Client: How does a binder grip a site where greasy side chains lie across a sheet and a short helix, bordered by charged loops? The target is an Eikenella protein containing a bacterial transcription activator effector binding domain.

Target: MADLPMHSNLLAVYPHILERMKTVPGVKSVREVGDLNHLLNTADKRRMAAAVDGAVYVVFGGNSPDDSAGGGRMMKETLYFTFVLCRHNPGEKPILYEAGQTLAAIQRAFQGWDAGREYVAGPFQRTASPAIEYNDKFVFFPISFTVPVVLRAKAD

Starting minibinder: MTLSEKIAREIADPRIDAESKRYLRILLAQNRAIDRGIRRARARGGASGAAELRLLERMRDAVKAAFAMVIIVARGLYLFGQSQHHRRHHHRR

The two are predicted to dock like this:
Amino acid sequence: MADLPMHSNLLAVYPHILERMKTVPGVKSVREVGDLNHLLNTADKRRMAAAVDGAVYVVFGGNSPDDSAGGGRMMKETLYFTFVLCRHNPGEKPILYEAGQTLAAIQRAFQGWDAGREYVAGPFQRTASPAIEYNDKFVFFPISFTVPVVLRAKAD
Amino acid sequence: MTLSEKIAREIADPRIDAESKRYLRILLAQNRAIDRGIRRARARGGASGAAELRLLERMRDAVKAAFAMVIIVARGLYLFGQSQHHRRHHHRR
């Protein structure tokens, strides 16, 4: 797949997010959550998908317009990403303390990270994230970031 | 509170967007079908019934995971929308 810059692909940074997450200590695998319809097939006997222990699910949560610049020819957007760490509840060891180490590693890897001016207009910033979701089998730990991108208006 | 009751409560939450509610209604139907399947497998009994029960419980675990992910996505959308609205409102003042 072509490695396009942000003026050609709003989500140009996305493959680089996936690669960086793969390097984070405690992250055993990186999974995409692009289409919630895939998750809905989990009740199909032939297509059961379980939450994967140690996986981080990368969720693109949307984009929002911000200021314009360059006489209105610069369209600035804020991208919202949520990273969801999944841990199975093993019963016998402290899952929260161990997860805290991985969450800190994720935050250190992404807070302030400038992925390059081909892909972003500034660094990732920690932002409010959804609450932890858990039950008797697993816990999902969300941690969210924003990152700015800019597009230049098409020349006449 | 049963899983079906938890899902139904989220469907009733006005803060959740319509698309997320569509997914939640599908999950609710799936969980109810699992409940019915468990009752049938228990009534059948034997090795066949026991094997079906194990499969149905794995399917329920998948429904639980999907439910958690839908809620996380829906709550994230709400939080992001609020943060952008608040930021613009505060900036203009």

Consultant: It has to cover that nonpolar surface while accommodating the polar groups around it. This design uses mainly its third helix, with some help from the second. Every structure and effect on binding here is computed, not measured.

Client: The first step changes binder alanine 65 to phenylalanine and methionine 69 to leucine. What happens?

Consultant: Both sit on the third helix, Ala65 against target Phe138 and Phe140, Met69 against target Leu39, Tyr57, Val84 and Phe140. Predicted affinity rises, and this design becomes the parent, the basis for further edits. Phe65 keeps alanine's partners and adds target Leu36, Val52, Tyr57 and Cys86, while Leu69 meets Leu36, Tyr57 and Val84. The ring probably fills hydrophobic space that alanine leaves empty, though neither edit can be credited alone.

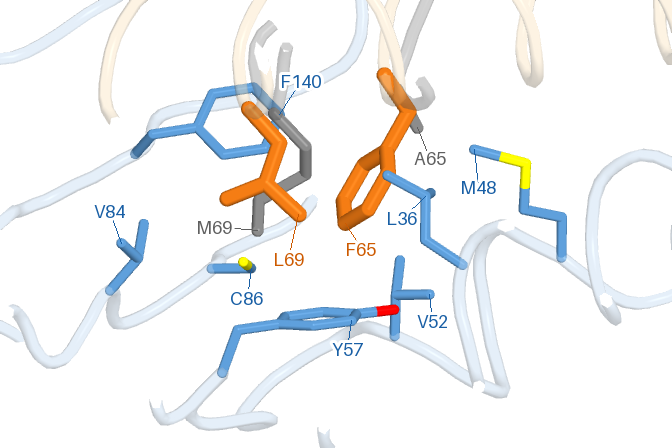
Alanine 65 to phenylalanine and methionine 69 to leucine, with old side chains gray, new ones orange, and target residues including Leu36, Tyr57 and Phe140 blue. In every panel, a dashed line is a polar contact in that particular model; the text follows the consensus of the predictions, so the two can differ.

Client: What about aspartate 61 to tryptophan with isoleucine 72 to arginine?

Consultant: On the same helix, Asp61 touches target Lys137, and Ile72 nestles among target Val84, Pro130, Glu133, Phe140 and Pro142. Predicted affinity falls sharply, so the parent stays. The binder cannot be placed reliably, leaving no new contacts to interpret. Burying arginine's charge in a mostly nonpolar patch is a plausible cause, but the bulky tryptophan may contribute.

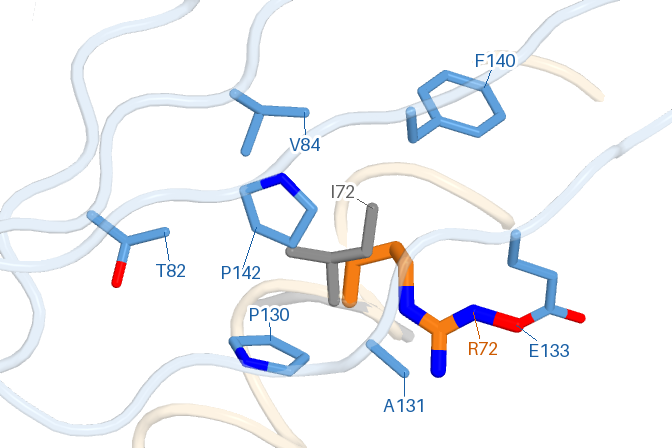
Isoleucine 72 to arginine, shown with target Val84, Pro130, Glu133 and Pro142.

Client: And phenylalanine 80 to alanine?

Consultant: Farther along that helix, Phe80 covers target Gly62, Asn63, Ser64, Thr78 and Tyr80. Computed binding goes down, and the edit is dropped. Alanine reaches only Tyr80, suggesting that this stretch of sheet needs a broad side chain to cover it.

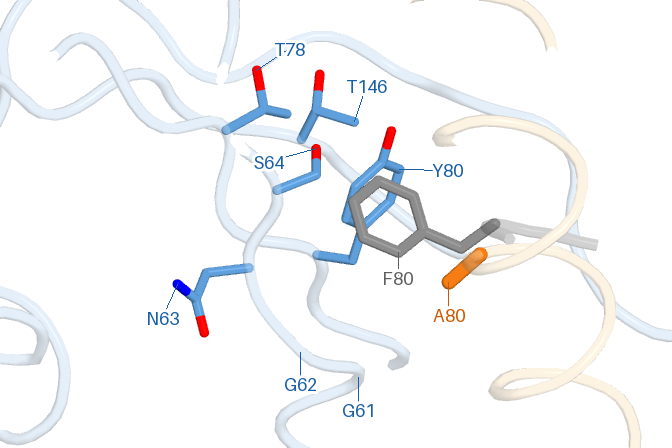
Phenylalanine 80 to alanine, with target Asn63, Ser64, Thr78 and Tyr80.

Client: How does glutamine 30 to lysine fare?

Consultant: Gln30, on the second helix, just grazes target Leu40 and Asn41. The edit is predicted to stabilize the complex and joins the parent. Lys30 rests against Leu40; elsewhere, binder Met59 gains target Lys45 while binder Ala62 loses target Met48. Lysine's long hydrocarbon stem may suit the leucine while its charge stays in water.

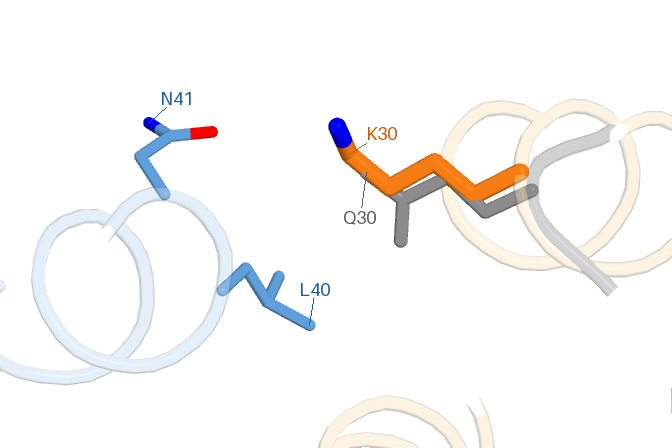
Glutamine 30 to lysine, beside target Leu40 and Asn41.

Client: What does glutamine 84 to asparagine do?

Consultant: Gln84, late in the third helix, hydrogen bonds to target Ser64. Predicted binding is essentially unchanged, so glutamine stays. Asparagine also bonds to Ser64, so either amide apparently reaches.

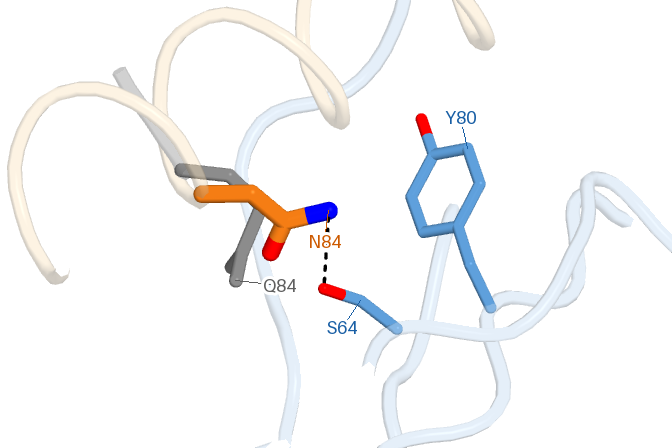
Glutamine 84 to asparagine, near target Ser64 and Tyr80.

Client: And methionine 59 to tyrosine?

Consultant: Met59, early in that helix, leans on target Lys45. Computed binding holds about level, and the edit is not kept. Tyrosine finds no lasting partner, and binder Arg58 loses target Lys45 and Arg46, but binder Tyr23 and Ile26 gain target Leu36 and Leu40, respectively. Such gains and losses may cancel.

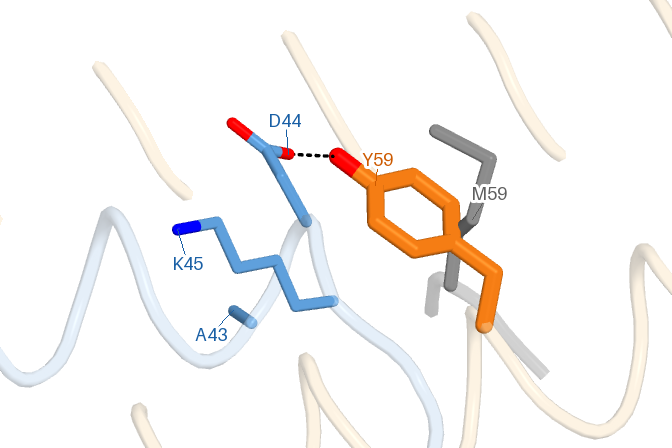
Methionine 59 to tyrosine, with target Ala43, Asp44 and Lys45.

Client: What follows from changing binder alanine 43 to arginine?

Consultant: This second-helix position lies off the interface. Predicted affinity is about the same, and the parent stands. Arginine does not engage the target either, which probably explains the indifference.

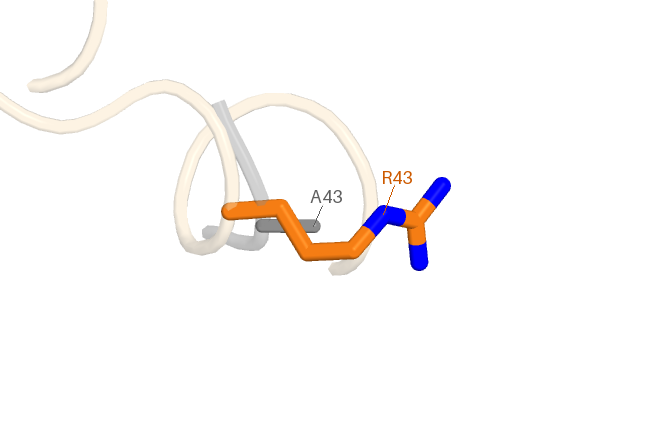
Alanine 43 to arginine, with no target residue close enough to draw.

Client: Suppose a step pairs isoleucine 72 to asparagine with arginine 88 to aspartate.

Consultant: Ile72 occupies the patch around target Val84 and Phe140, while Arg88, near the binder's end, brushes target Ser64. Predicted affinity is far lower, and both edits are discarded. Asn72 retains Pro130 and Pro142 and hydrogen bonds to the target's Ala131 backbone, but loses Val84, Glu133 and Phe140. Asp88 has no regular partner. A hydrogen bond probably cannot repay the lost nonpolar burial, although the charge reversal at 88 may also matter.

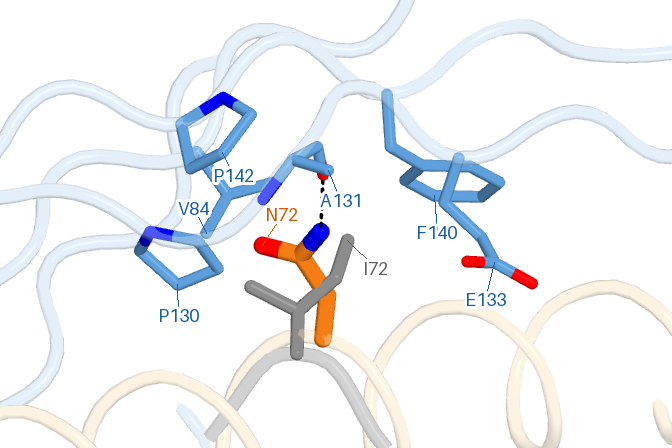
Isoleucine 72 to asparagine, among target Val84, Pro130, Ala131 and Phe140.

Client: How about arginine 58 to glutamate with phenylalanine 65 to methionine?

Consultant: Arg58, on the third helix, lies against target Lys45 and Arg46. Phe65 contacts target Leu36, Leu39, Val52, Tyr57, Cys86, Phe138 and Phe140. The pair is predicted to destabilize the complex and is set aside. Glu58 only skims Arg46, despite the complementary charge. Met65 adds target Met48 but gives up both leucines, Cys86 and Phe138. A flexible chain may fill this hollow less well than a ring, though the two edits' effects cannot be separated.

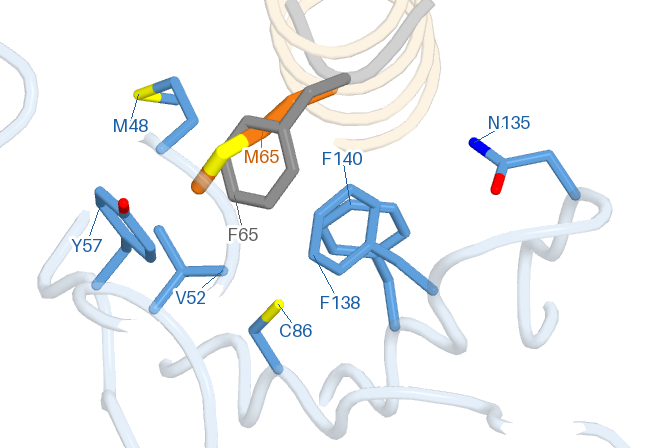
Phenylalanine 65 to methionine, with target Met48, Val52, Tyr57 and Phe140.

Client: And lysine 64 to arginine with alanine 68 to phenylalanine?

Consultant: Midway along the third helix, Lys64 forms a salt bridge with target Asp136, and Ala68 touches target Phe140. Computed binding goes down steeply, so the parent remains. Arg64 meets target Asn135 without the salt bridge, and Phe68 contacts target Glu133, Asn135 and Phe140. Distant contacts shift too, so the ring may be wedging the helix out of position, or the lost bridge may be costly.

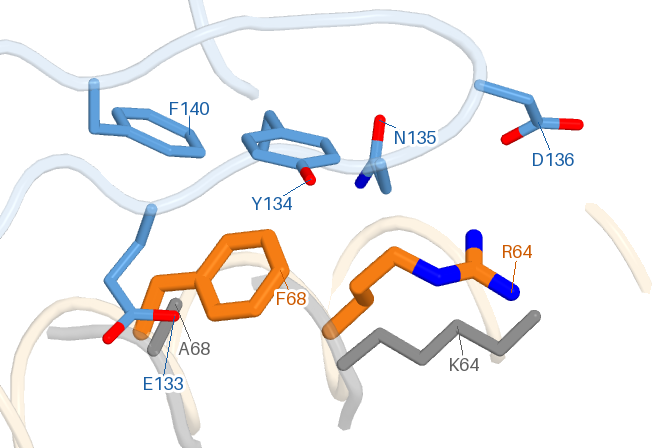
Lysine 64 to arginine and alanine 68 to phenylalanine, with target Glu133, Asn135, Asp136 and Phe140.

Client: What of arginine 88 to tyrosine?

Consultant: Arg88 has only a glancing contact with target Ser64. Predicted affinity hardly moves, and arginine is retained. Tyrosine just brushes target Pro65, suggesting that this position contributes little.

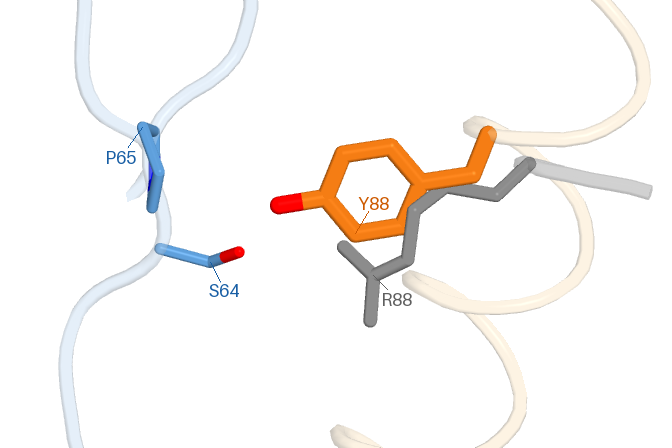
Arginine 88 to tyrosine, near target Ser64 and Pro65.

Client: What happens with valine 73 to isoleucine?

Consultant: Val73, on the third helix, sits against target Val59 in the sheet. Predicted binding is effectively unchanged, so the parent keeps valine. Isoleucine touches the same residue, and its extra carbon seems to add nothing useful.

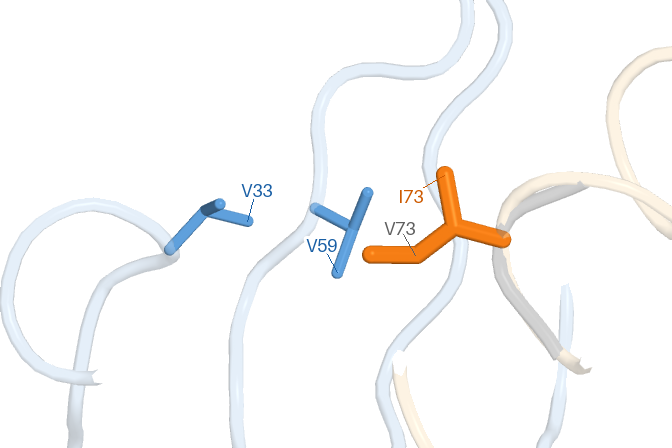
Valine 73 to isoleucine, with target Val33 and Val59.

Client: And arginine 87 to isoleucine?

Consultant: Arg87, toward that helix's end, makes a salt bridge with target Asp66. Computed binding stays about the same, and the edit is left behind. Isoleucine loses the contact, so the bridge is probably worth little, as is common where water competes for both charges.

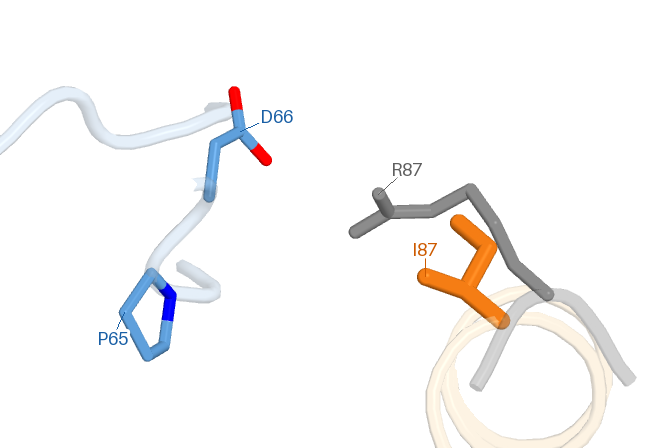
Arginine 87 to isoleucine, near target Pro65 and Asp66.

Client: What happens with valine 73 to histidine?

Consultant: Again, valine's partner is target Val59. Predicted binding is improved, and His73 enters the parent. It still touches only Val59, but binder Tyr23 gains target Leu36, Ile26 gains target Leu40, and Lys30 hydrogen bonds to Leu40's backbone. Other contacts lapse, including Tyr23's hydrogen bond to target Asn37. The flat ring may reseat the binder in a way isoleucine does not, but the local contacts do not explain the gain.

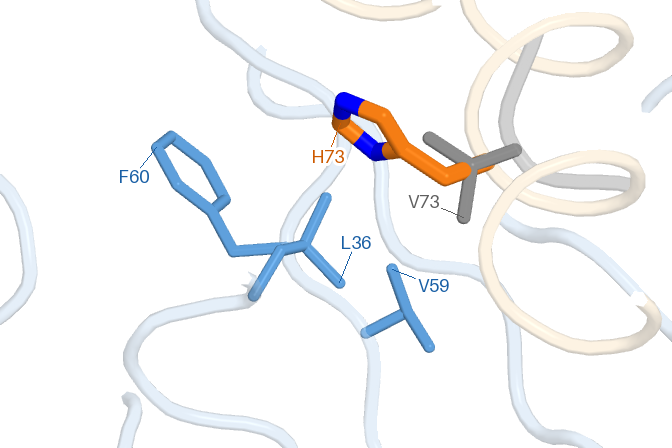
Valine 73 to histidine, with target Leu36, Val59 and Phe60.

Client: How does isoleucine 38 to lysine fare?

Consultant: Ile38, on the second helix, makes no sustained contact with the target. Predicted affinity is lower, so isoleucine stays. Lysine makes none either, yet binder Tyr23 loses target Asn37 and Leu40, and Ile26 loses Leu40, even as Phe65 gains contacts. Perhaps isoleucine supports the binder's own fold and so positions this helix.

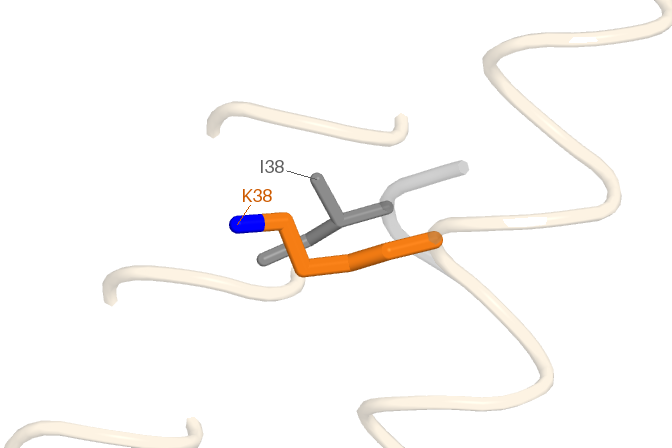
Isoleucine 38 to lysine, with no target residue near enough to show.

Client: Which design comes out best overall?

Consultant: The one carrying glutamine 30 to lysine, alanine 65 to phenylalanine, methionine 69 to leucine and valine 73 to histidine. Its predicted affinity is far higher than the starting design's, and its interface is modelled with confidence.

Final design: MTLSEKIAREIADPRIDAESKRYLRILLAKNRAIDRGIRRARARGGASGAAELRLLERMRDAVKFAFALVIIHARGLYLFGQSQHHRRHHHRR

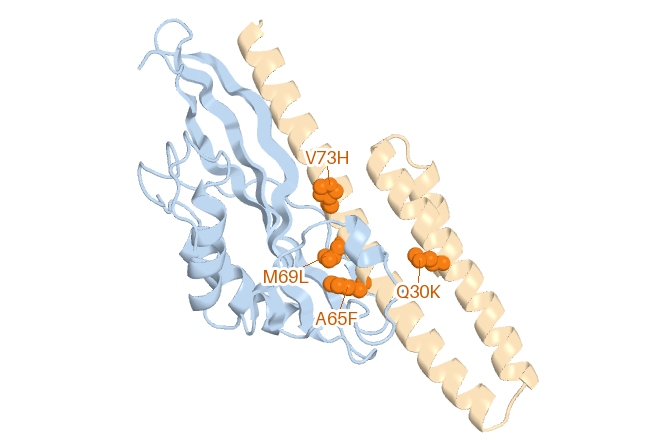
The final complex, with the target pale blue, the binder pale orange and the side chains that differ from the start as orange spheres.

Client: So what does this target want from a binder?

Consultant: The predictions favor a largely nonpolar helix face fitted to the sheet. That means an aromatic ring at binder position 65 near target Tyr57 and Phe140, accompanied by leucine at 69, a branched hydrophobe at 72, and a broad ring at 80. Histidine is preferred to valine or isoleucine at 73, and lysine to glutamine at 30, where the second helix holds target Leu40. Binder positions 43, 59, 84, 87 and 88 tolerate the single edits tried.

The predictions argue against shrinking Phe80 or putting lysine at 38, even though that position lies off the interface. They also discourage polar or charged residues at 72, and enlarging Ala68 while giving up Lys64's salt bridge, though those warnings rest on paired edits.